A phenylalanine on a loop is the most distinctive residue of this site on beta-hydroxyacyl-ACP dehydratase from Bacteroides. The site also takes in valine-bearing helices and a strand that carries cysteine, arginine and a second phenylalanine. The binder is a nanobody, numbered sequentially along its chain. Every structure and binding effect described here comes from computation, not measurement.

Target sequence: MGDGSAVFHVALLPDCAVYRGHFPGHPVCPGVCQVEMARQCAGRLAGHPLLIRRIASCRFLTVATPEACPELDLAVTLQPAGEGTWTVTARLSDSGHTYMELKGEMGV

Starting nanobody: EVQLVESGGGLVQPGGSLRLSCAASGFTFSSYGMSWVRQAPGKGLEWIGRISKKGDTDFNPSLKSLVTISRDNSKNTLYLQMNSLRAEDTATYYCARDDYDGDPLYGQIMIWGQGTTVTVSS

Backbone model:
């Protein structure tokens, strides 16, 4: 059914080049990268790529690091909001913490 | 009412330079780090870099030689200088308040404006 909820299992890759800049010697997953994971997972749920159109709210509740967060759950819900637009909610978490909560709009 | 308004985009030839601005209002600008992000047509979000409240910068390694980030706290303005632009740099560019630099629990909303569009084309 195309009603738009799924949980994706994701990993922070410690060798990702972004960590050389964010931050040298102290890898921290940038909030932008967490939003990008949500965009990619929302696209997989929708069956085609989605682009960010608007971020209504985005909270970062716990600092995410590749060392502490080898496996995370990214829960995504899509609701159609018109031709080519979806409202999206996403939550990135593990068993102990919530790292990010996102509400926004995506589209083609 | 936190607001971030990007400007300075436009058409530029390959090899050219462009300076983007981000005007901030509704919060104490000098107390927060800031980031630049872009989204190319049909592609995902790419972190460009950030500047801390004290002026220290960190950059995406793939873009480090192409960009400079600065801020003017007296004008509540964040800047992105881009040089040696290529067609691949065509994108919508956004500024964002960087909640990590200012405490993850402080500032409950990441703010993106509508962005400013840069087109690199002959």
């Amino acid at each position: 059914m195309g009603d738009g909820s799924a949980v994706f299992h994701v990993a922070l890759l410690p060798d990702c080049a972004v960590y050389r800049g964010h931050f040298p010697g102290h890898p921290v997953c940038p909030g932008v990268c967490q939003v990008e994971m949500a965009r990619q997972c929302a696209g997989r749920l929708a069956g085609h790529p989605l682009l960010i159109r608007r971020i209504a709210s985005c909270r970062f509740l716990t600092v995410a690091t590749p060392e502490a967060c080898p496996e995370l759950d990214l829960a995504v819900t899509l609701q159609p909001a018109g031709e080519g637009t979806w409202t999206v909610t996403a939550r990135l978490s593990d068993s102990g913490h919530t790292y990010m909560e996102l509400k926004g709009e995506m589209g083609v | 009412e936190v607001q971030l308004v990007e400007s300075g985009g436009g058409l530029v030839q390959p090899g050219g330079s462009l300076r983007l601005s981000c005007a901030a209002s509704g919060f104490t600008f000098s107390s927060y780090g800031m980031s630049w992000v872009r989204q190319a047509p049909g592609k995902g979000l790419e972190w460009i870099g950030r500047i801390s409240k004290k002026g220290d910068t960190d950059f995406n390694p793939s873009l480090k030689s192409l960009v400079t980030i600065s801020r003017d706290n007296s004008k509540n303005t964040l800047y992105l200088q881009m040089n040696s632009l290529r067609a691949e740099d065509t994108a919508t560019y956004y500024c964002a308040r960087d909640d990590y630099d200012g405490d993850p629990l402080y500032g409950q909303i990441m703010i993106w404006g509508q962005g400013t569009t840069v087109t690199v084309s002959s």

At the start, the nanobody's framework residues Val37, Leu45 and Trp47 cover target Val32 and its surroundings. Its CDR2 loop meets target Phe23, while CDR3 reaches target residues including Cys58, Phe60 and Val63. All substitutions are in the nanobody.

Problem: What does R50K+D58E, in CDR2, do to the starting design?

Solution: It is predicted to diminish binding and is dropped. Arg50 and Asp58 both rest against target Phe23, but the candidate cannot be placed reliably, so its contacts are unknown. Both charges are preserved, suggesting that shape matters at one position or both.

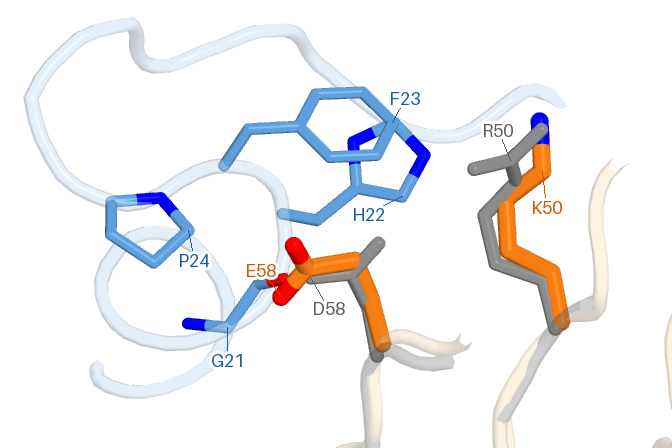
R50K+D58E is shown beside target Gly21, His22, Phe23 and Pro24, with old side chains gray, new ones orange and target residues blue. The close-ups each come from a single predicted structure, whose polar contacts are dashed; the discussion ignores those that don't recur across predictions.

Problem: How does F59Y+I109F, spanning CDR2 and CDR3, compare with the start?

Solution: Predicted binding is about the same, so the start stays. Position 59 grazes target Gly21 either way. Ile109 only brushes target Cys58, whereas Phe109 lies against target Arg59, without evident benefit.

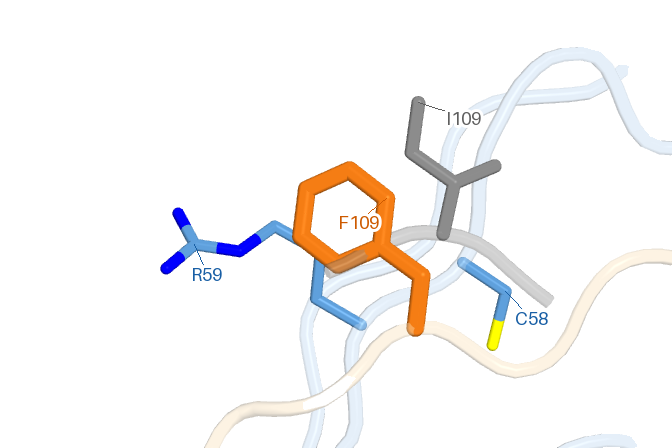
I109F is shown near target Cys58 and Arg59, with the old binder laid onto the new pose.

Problem: What about F59Y alone?

Solution: The predicted effect is neutral, and the substitution is not kept. With or without a hydroxyl, the ring hardly reaches target Gly21.

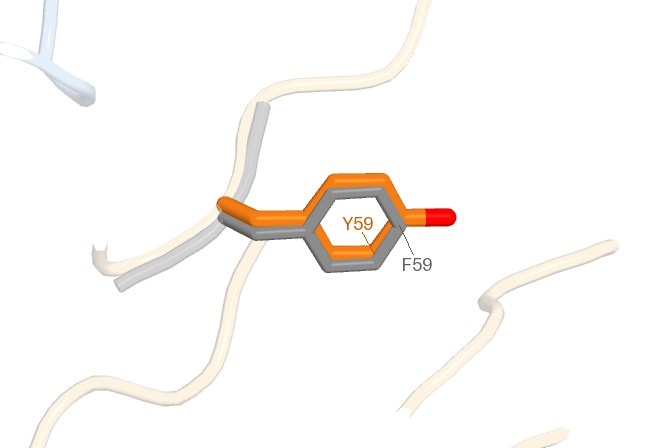
F59Y is shown, with no target residue close enough to draw.

Problem: How does D58N+L105D, in CDR2 and CDR3, fare?

Solution: The modelled interaction gets much stronger, making this the best design so far. Asn58 keeps the contact with target Phe23 and adds a hydrogen bond to the backbone of target Gly21, plausibly because an amide can donate a hydrogen where a carboxylate cannot. Leu105 skims target Phe60 and Leu61, while Asp105 has no lasting contact. This candidate alone cannot divide the credit.

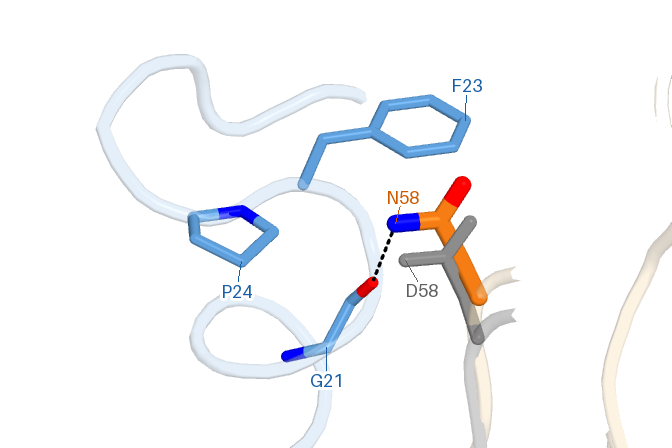
D58N is shown with target Gly21, Phe23 and Pro24.

Problem: What follows from adding G107N in CDR3?

Solution: It is predicted to boost binding and is carried forward. Gly107 lightly touches target Phe60, and Asn107 grazes both that residue and target Arg59. The binder's neighboring Tyr106 now settles against target Phe60 and Val63, so replacing flexible glycine may help by shaping the loop.

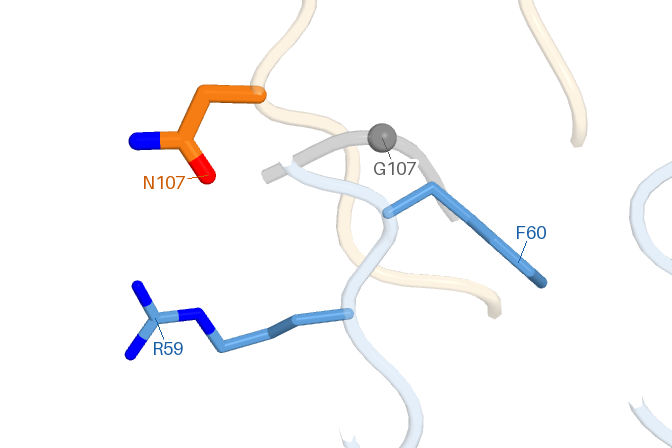
G107N is shown with target Arg59 and Phe60.

Problem: Where does N107H+Q108S, also in CDR3, rank?

Solution: It is level with the best design so far and is set aside. His107 leans on target Leu61 and hydrogen-bonds to its backbone, but Tyr106 loses target Phe60 and Ile109 loses the contact it has by now with target Arg59, perhaps an even trade. Ser108 retains the backbone hydrogen bond of Gln108 to target Phe60.

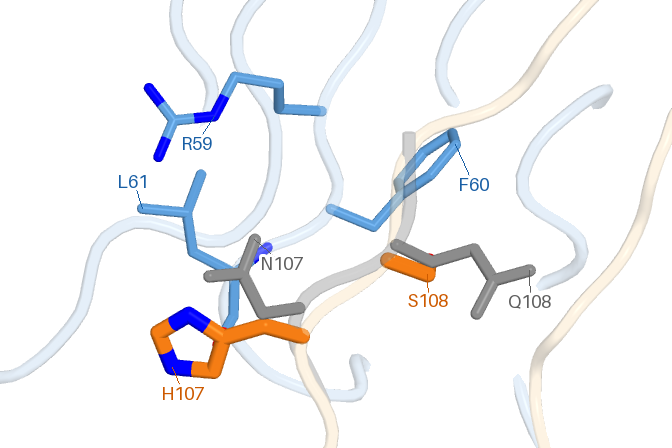
N107H+Q108S is shown with target Arg59, Phe60 and Leu61.

Problem: What does I109F do by itself on the best design so far?

Solution: The modelled interaction holds steady, and Ile109 stays. Either side chain rests on target Arg59. The binder's Met110 gains contact with target Val32 and Val35, to no clear advantage.

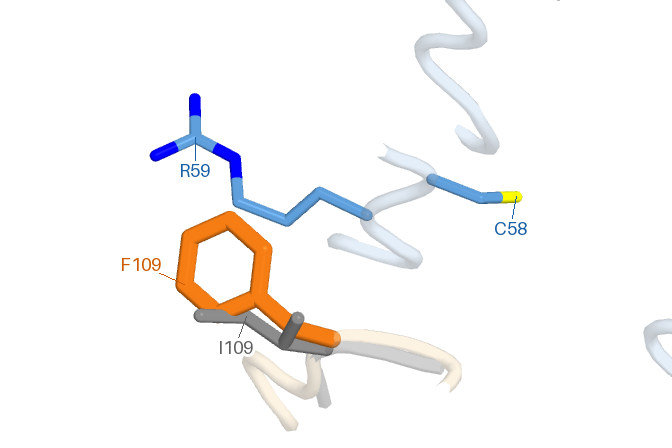
I109F is shown with target Cys58 and Arg59.

Problem: What happens when N58D restores aspartate in CDR2?

Solution: The candidate is predicted to bind more weakly, so Asn58 remains. Contact with target Phe23 survives, but the hydrogen bond to target Gly21 goes. This isolates a contribution from Asn58, probably through that bond.

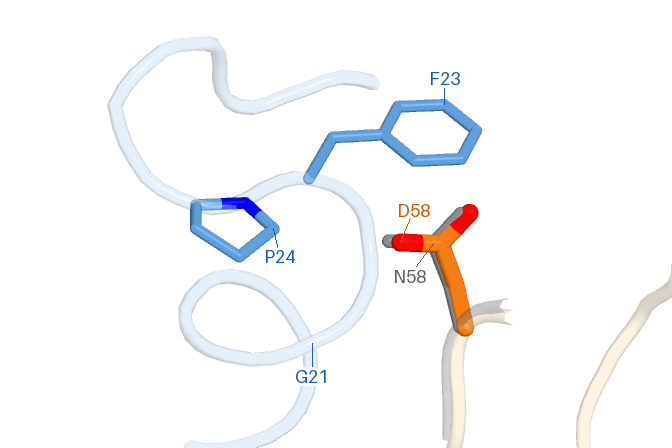
N58D is shown with target Gly21, Phe23 and Pro24.

Problem: How does removing a CDR3 charge with D103A play out?

Solution: Predicted binding is essentially unchanged, and Asp103 stays. It only brushes target Val63, so there seems little to lose when alanine falls out of contact.

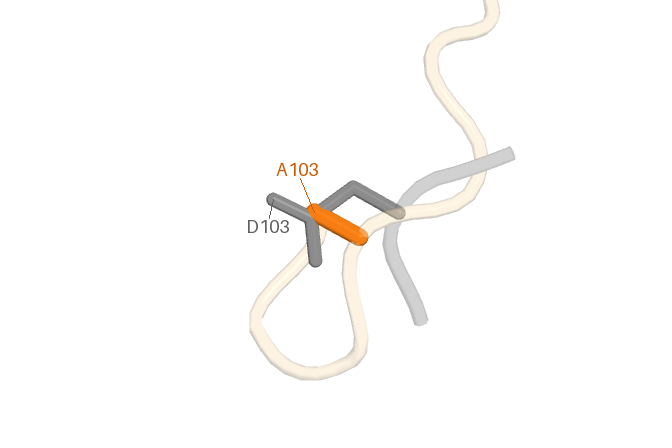
D103A is shown, with no target residue near enough to draw.

Problem: What is the effect of Y100G in CDR3?

Solution: The predicted effect is negative, and the candidate is dropped. Tyr100 nestles against target Phe23, Val28 and Val63, a nonpolar patch suited to an aromatic ring. Glycine holds none of these, and the binder's Met110 also loses its packing against target Cys58.

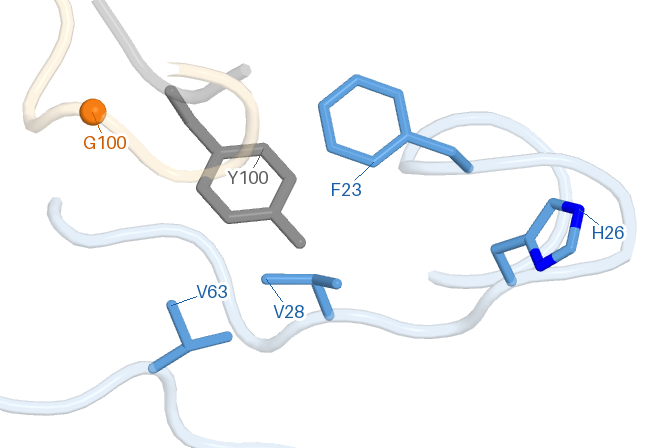
Y100G is shown with target Phe23, His26, Val28 and Val63.

Problem: How does Q108K, which adds a positive charge to CDR3, compare?

Solution: It is comparable by the score and is not adopted. Lysine, like glutamine, makes a backbone-to-backbone hydrogen bond with target Phe60, which likely explains why the side chain can vary.

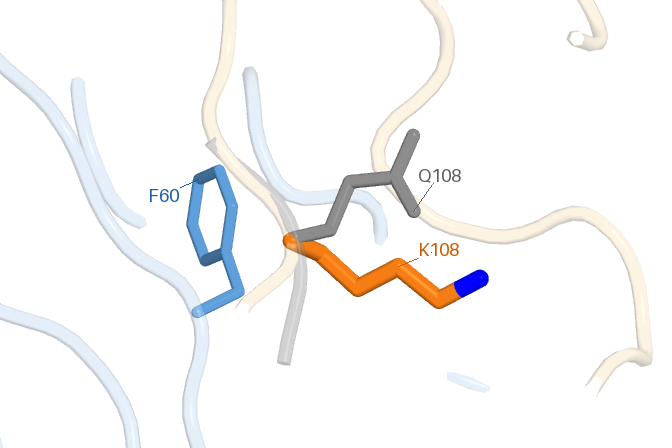
Q108K is shown with target Phe60.

Problem: What comes of R50G in CDR2?

Solution: The modelled interaction gets weaker, so Arg50 is retained. Its long side chain, with a flat charged tip, is a good partner for the ring of target Phe23. Glycine gives up that contact, and the binder's Trp47 also parts from target Val32.

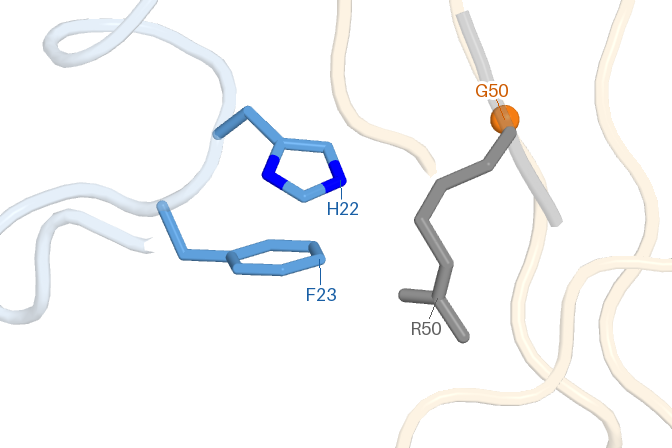
R50G is shown with target His22 and Phe23.

Problem: How does N58M+Y106I, across CDR2 and CDR3, perform?

Solution: It is far inferior by the score and is discarded. Met58 touches target Phe23 and Pro24 but lacks the hydrogen bond to target Gly21. Where Tyr106 sits against target Phe60 and Val63, Ile106 merely skims Phe60 and Leu61.

Elsewhere, the binder's Trp47 and Pro61 lose target Gly21 and Arg20, respectively. Tyr100 leaves target Phe23 for target Gly31 and Phe60 and a hydrogen bond to target Gln34. Neither substitution can be blamed alone.

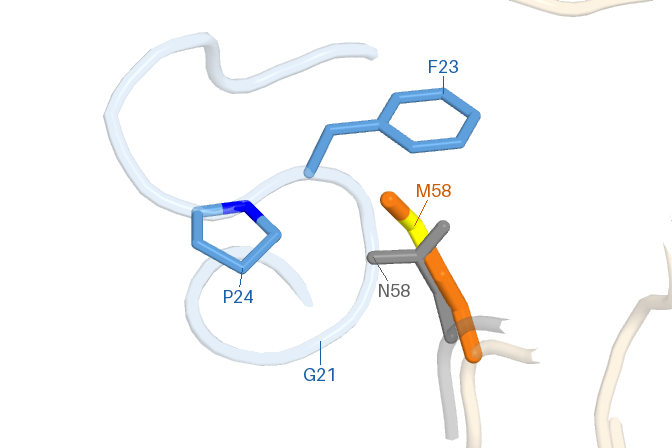
N58M is shown with target Gly21, Phe23 and Pro24.

Problem: What does the CDR3 pair Y100D+N107G do?

Solution: This pair is predicted to diminish binding and is not kept. Charged Asp100 abandons target Phe23, Val28 and Val63, and Met110 no longer packs against target Cys58. Gly107 trades the light contacts of asparagine for a backbone hydrogen bond with target Phe60. Both substitutions may contribute, given the earlier results at these positions.

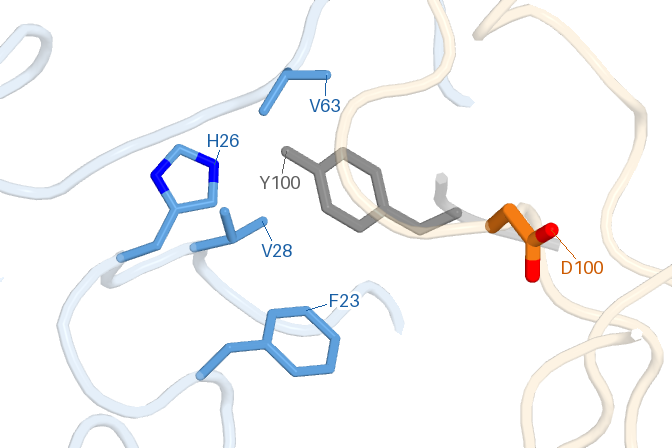
Y100D is shown with target Phe23, His26, Val28 and Val63.

Problem: Where does Y100A leave the design?

Solution: It is predicted to bind more weakly, and Tyr100 stays. Alanine makes no lasting contact with target Phe23, Val28 or Val63. Since it is neither charged nor as flexible as glycine, the missing ring is the likeliest common cause of the losses at this position.

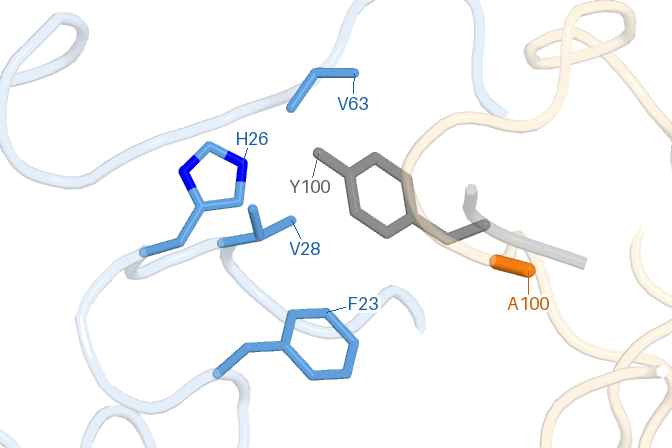
Y100A is shown with target Phe23, His26, Val28 and Val63.

Problem: How does I109Y in CDR3 fare?

Solution: The candidate is predicted to bind more tightly and becomes the best design so far. Tyr109 lies against target Arg59, as isoleucine does, so that contact alone does not explain the gain. Phenylalanine is neutral here, which suggests a role for the hydroxyl, perhaps in suiting the polar surroundings of arginine.

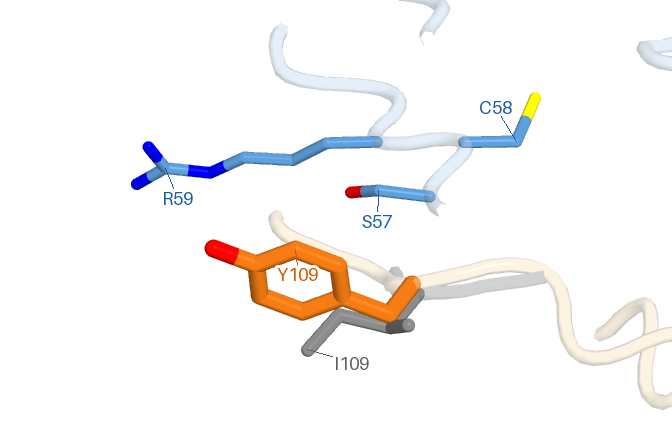
I109Y is shown with target Ser57, Cys58 and Arg59.

Problem: What results from D101N+G102Q in CDR3?

Solution: The predicted effect is negative, and the pair is rejected. Neither position steadily touches the target before or after, yet Tyr100 loses contact with target Val63. An altered loop shape is a possible cause.

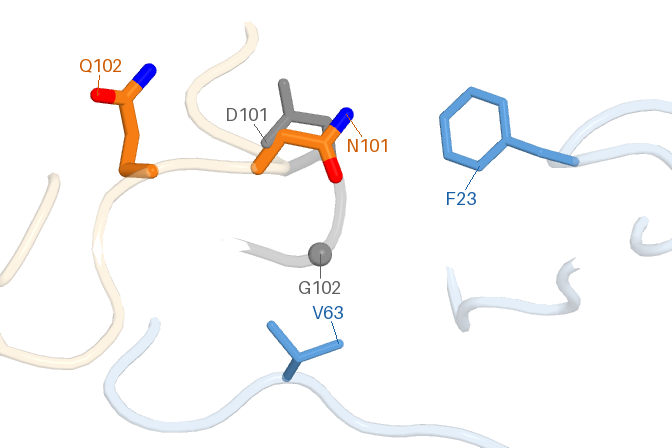
D101N+G102Q is shown with target Phe23 and Val63.

The best design overall carries D58N+L105D+G107N+I109Y. It is far superior to the start by the score, and its interface is modelled with confidence.

Final nanobody: EVQLVESGGGLVQPGGSLRLSCAASGFTFSSYGMSWVRQAPGKGLEWIGRISKKGDTNFNPSLKSLVTISRDNSKNTLYLQMNSLRAEDTATYYCARDDYDGDPDYNQYMIWGQGTTVTVSS

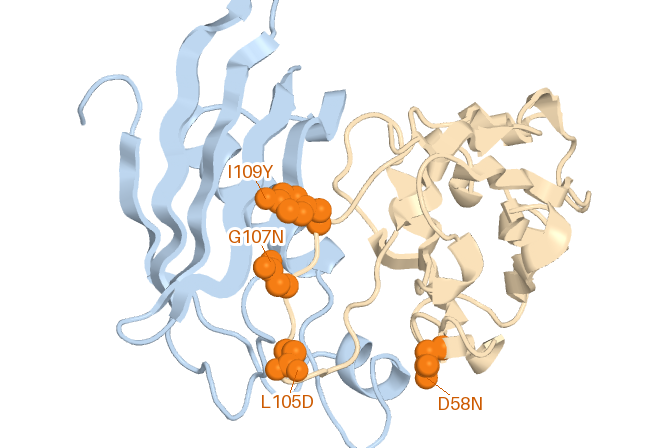
The whole final complex is shown with the target pale blue, the binder pale orange and side chains that differ from the start as orange spheres.

Around target Phe23, the predictions favor arginine at binder position 50 and asparagine at 58, which also hydrogen-bonds to target Gly21. In CDR3 they favor tyrosines: Tyr100 on target Val28 and Val63, Tyr109 on target Arg59 and, though never varied alone, Tyr106 on target Phe60 and Val63. Asn107 is preferred to glycine and hydrogen-bonds to target Arg59 in the final model. The backbones of binder residues 108 and 110 pair with target Phe60 and Cys58, while the unvaried framework supplies nonpolar cover for the helices through Val37, Leu45 and Trp47.

Binder positions 59, 103 and 108 tolerate the substitutions tried. For predicted binding, avoid small residues at 50 or 100 and aspartate at 58, and be cautious with the pair at 101 and 102, which may support the interface without touching the target.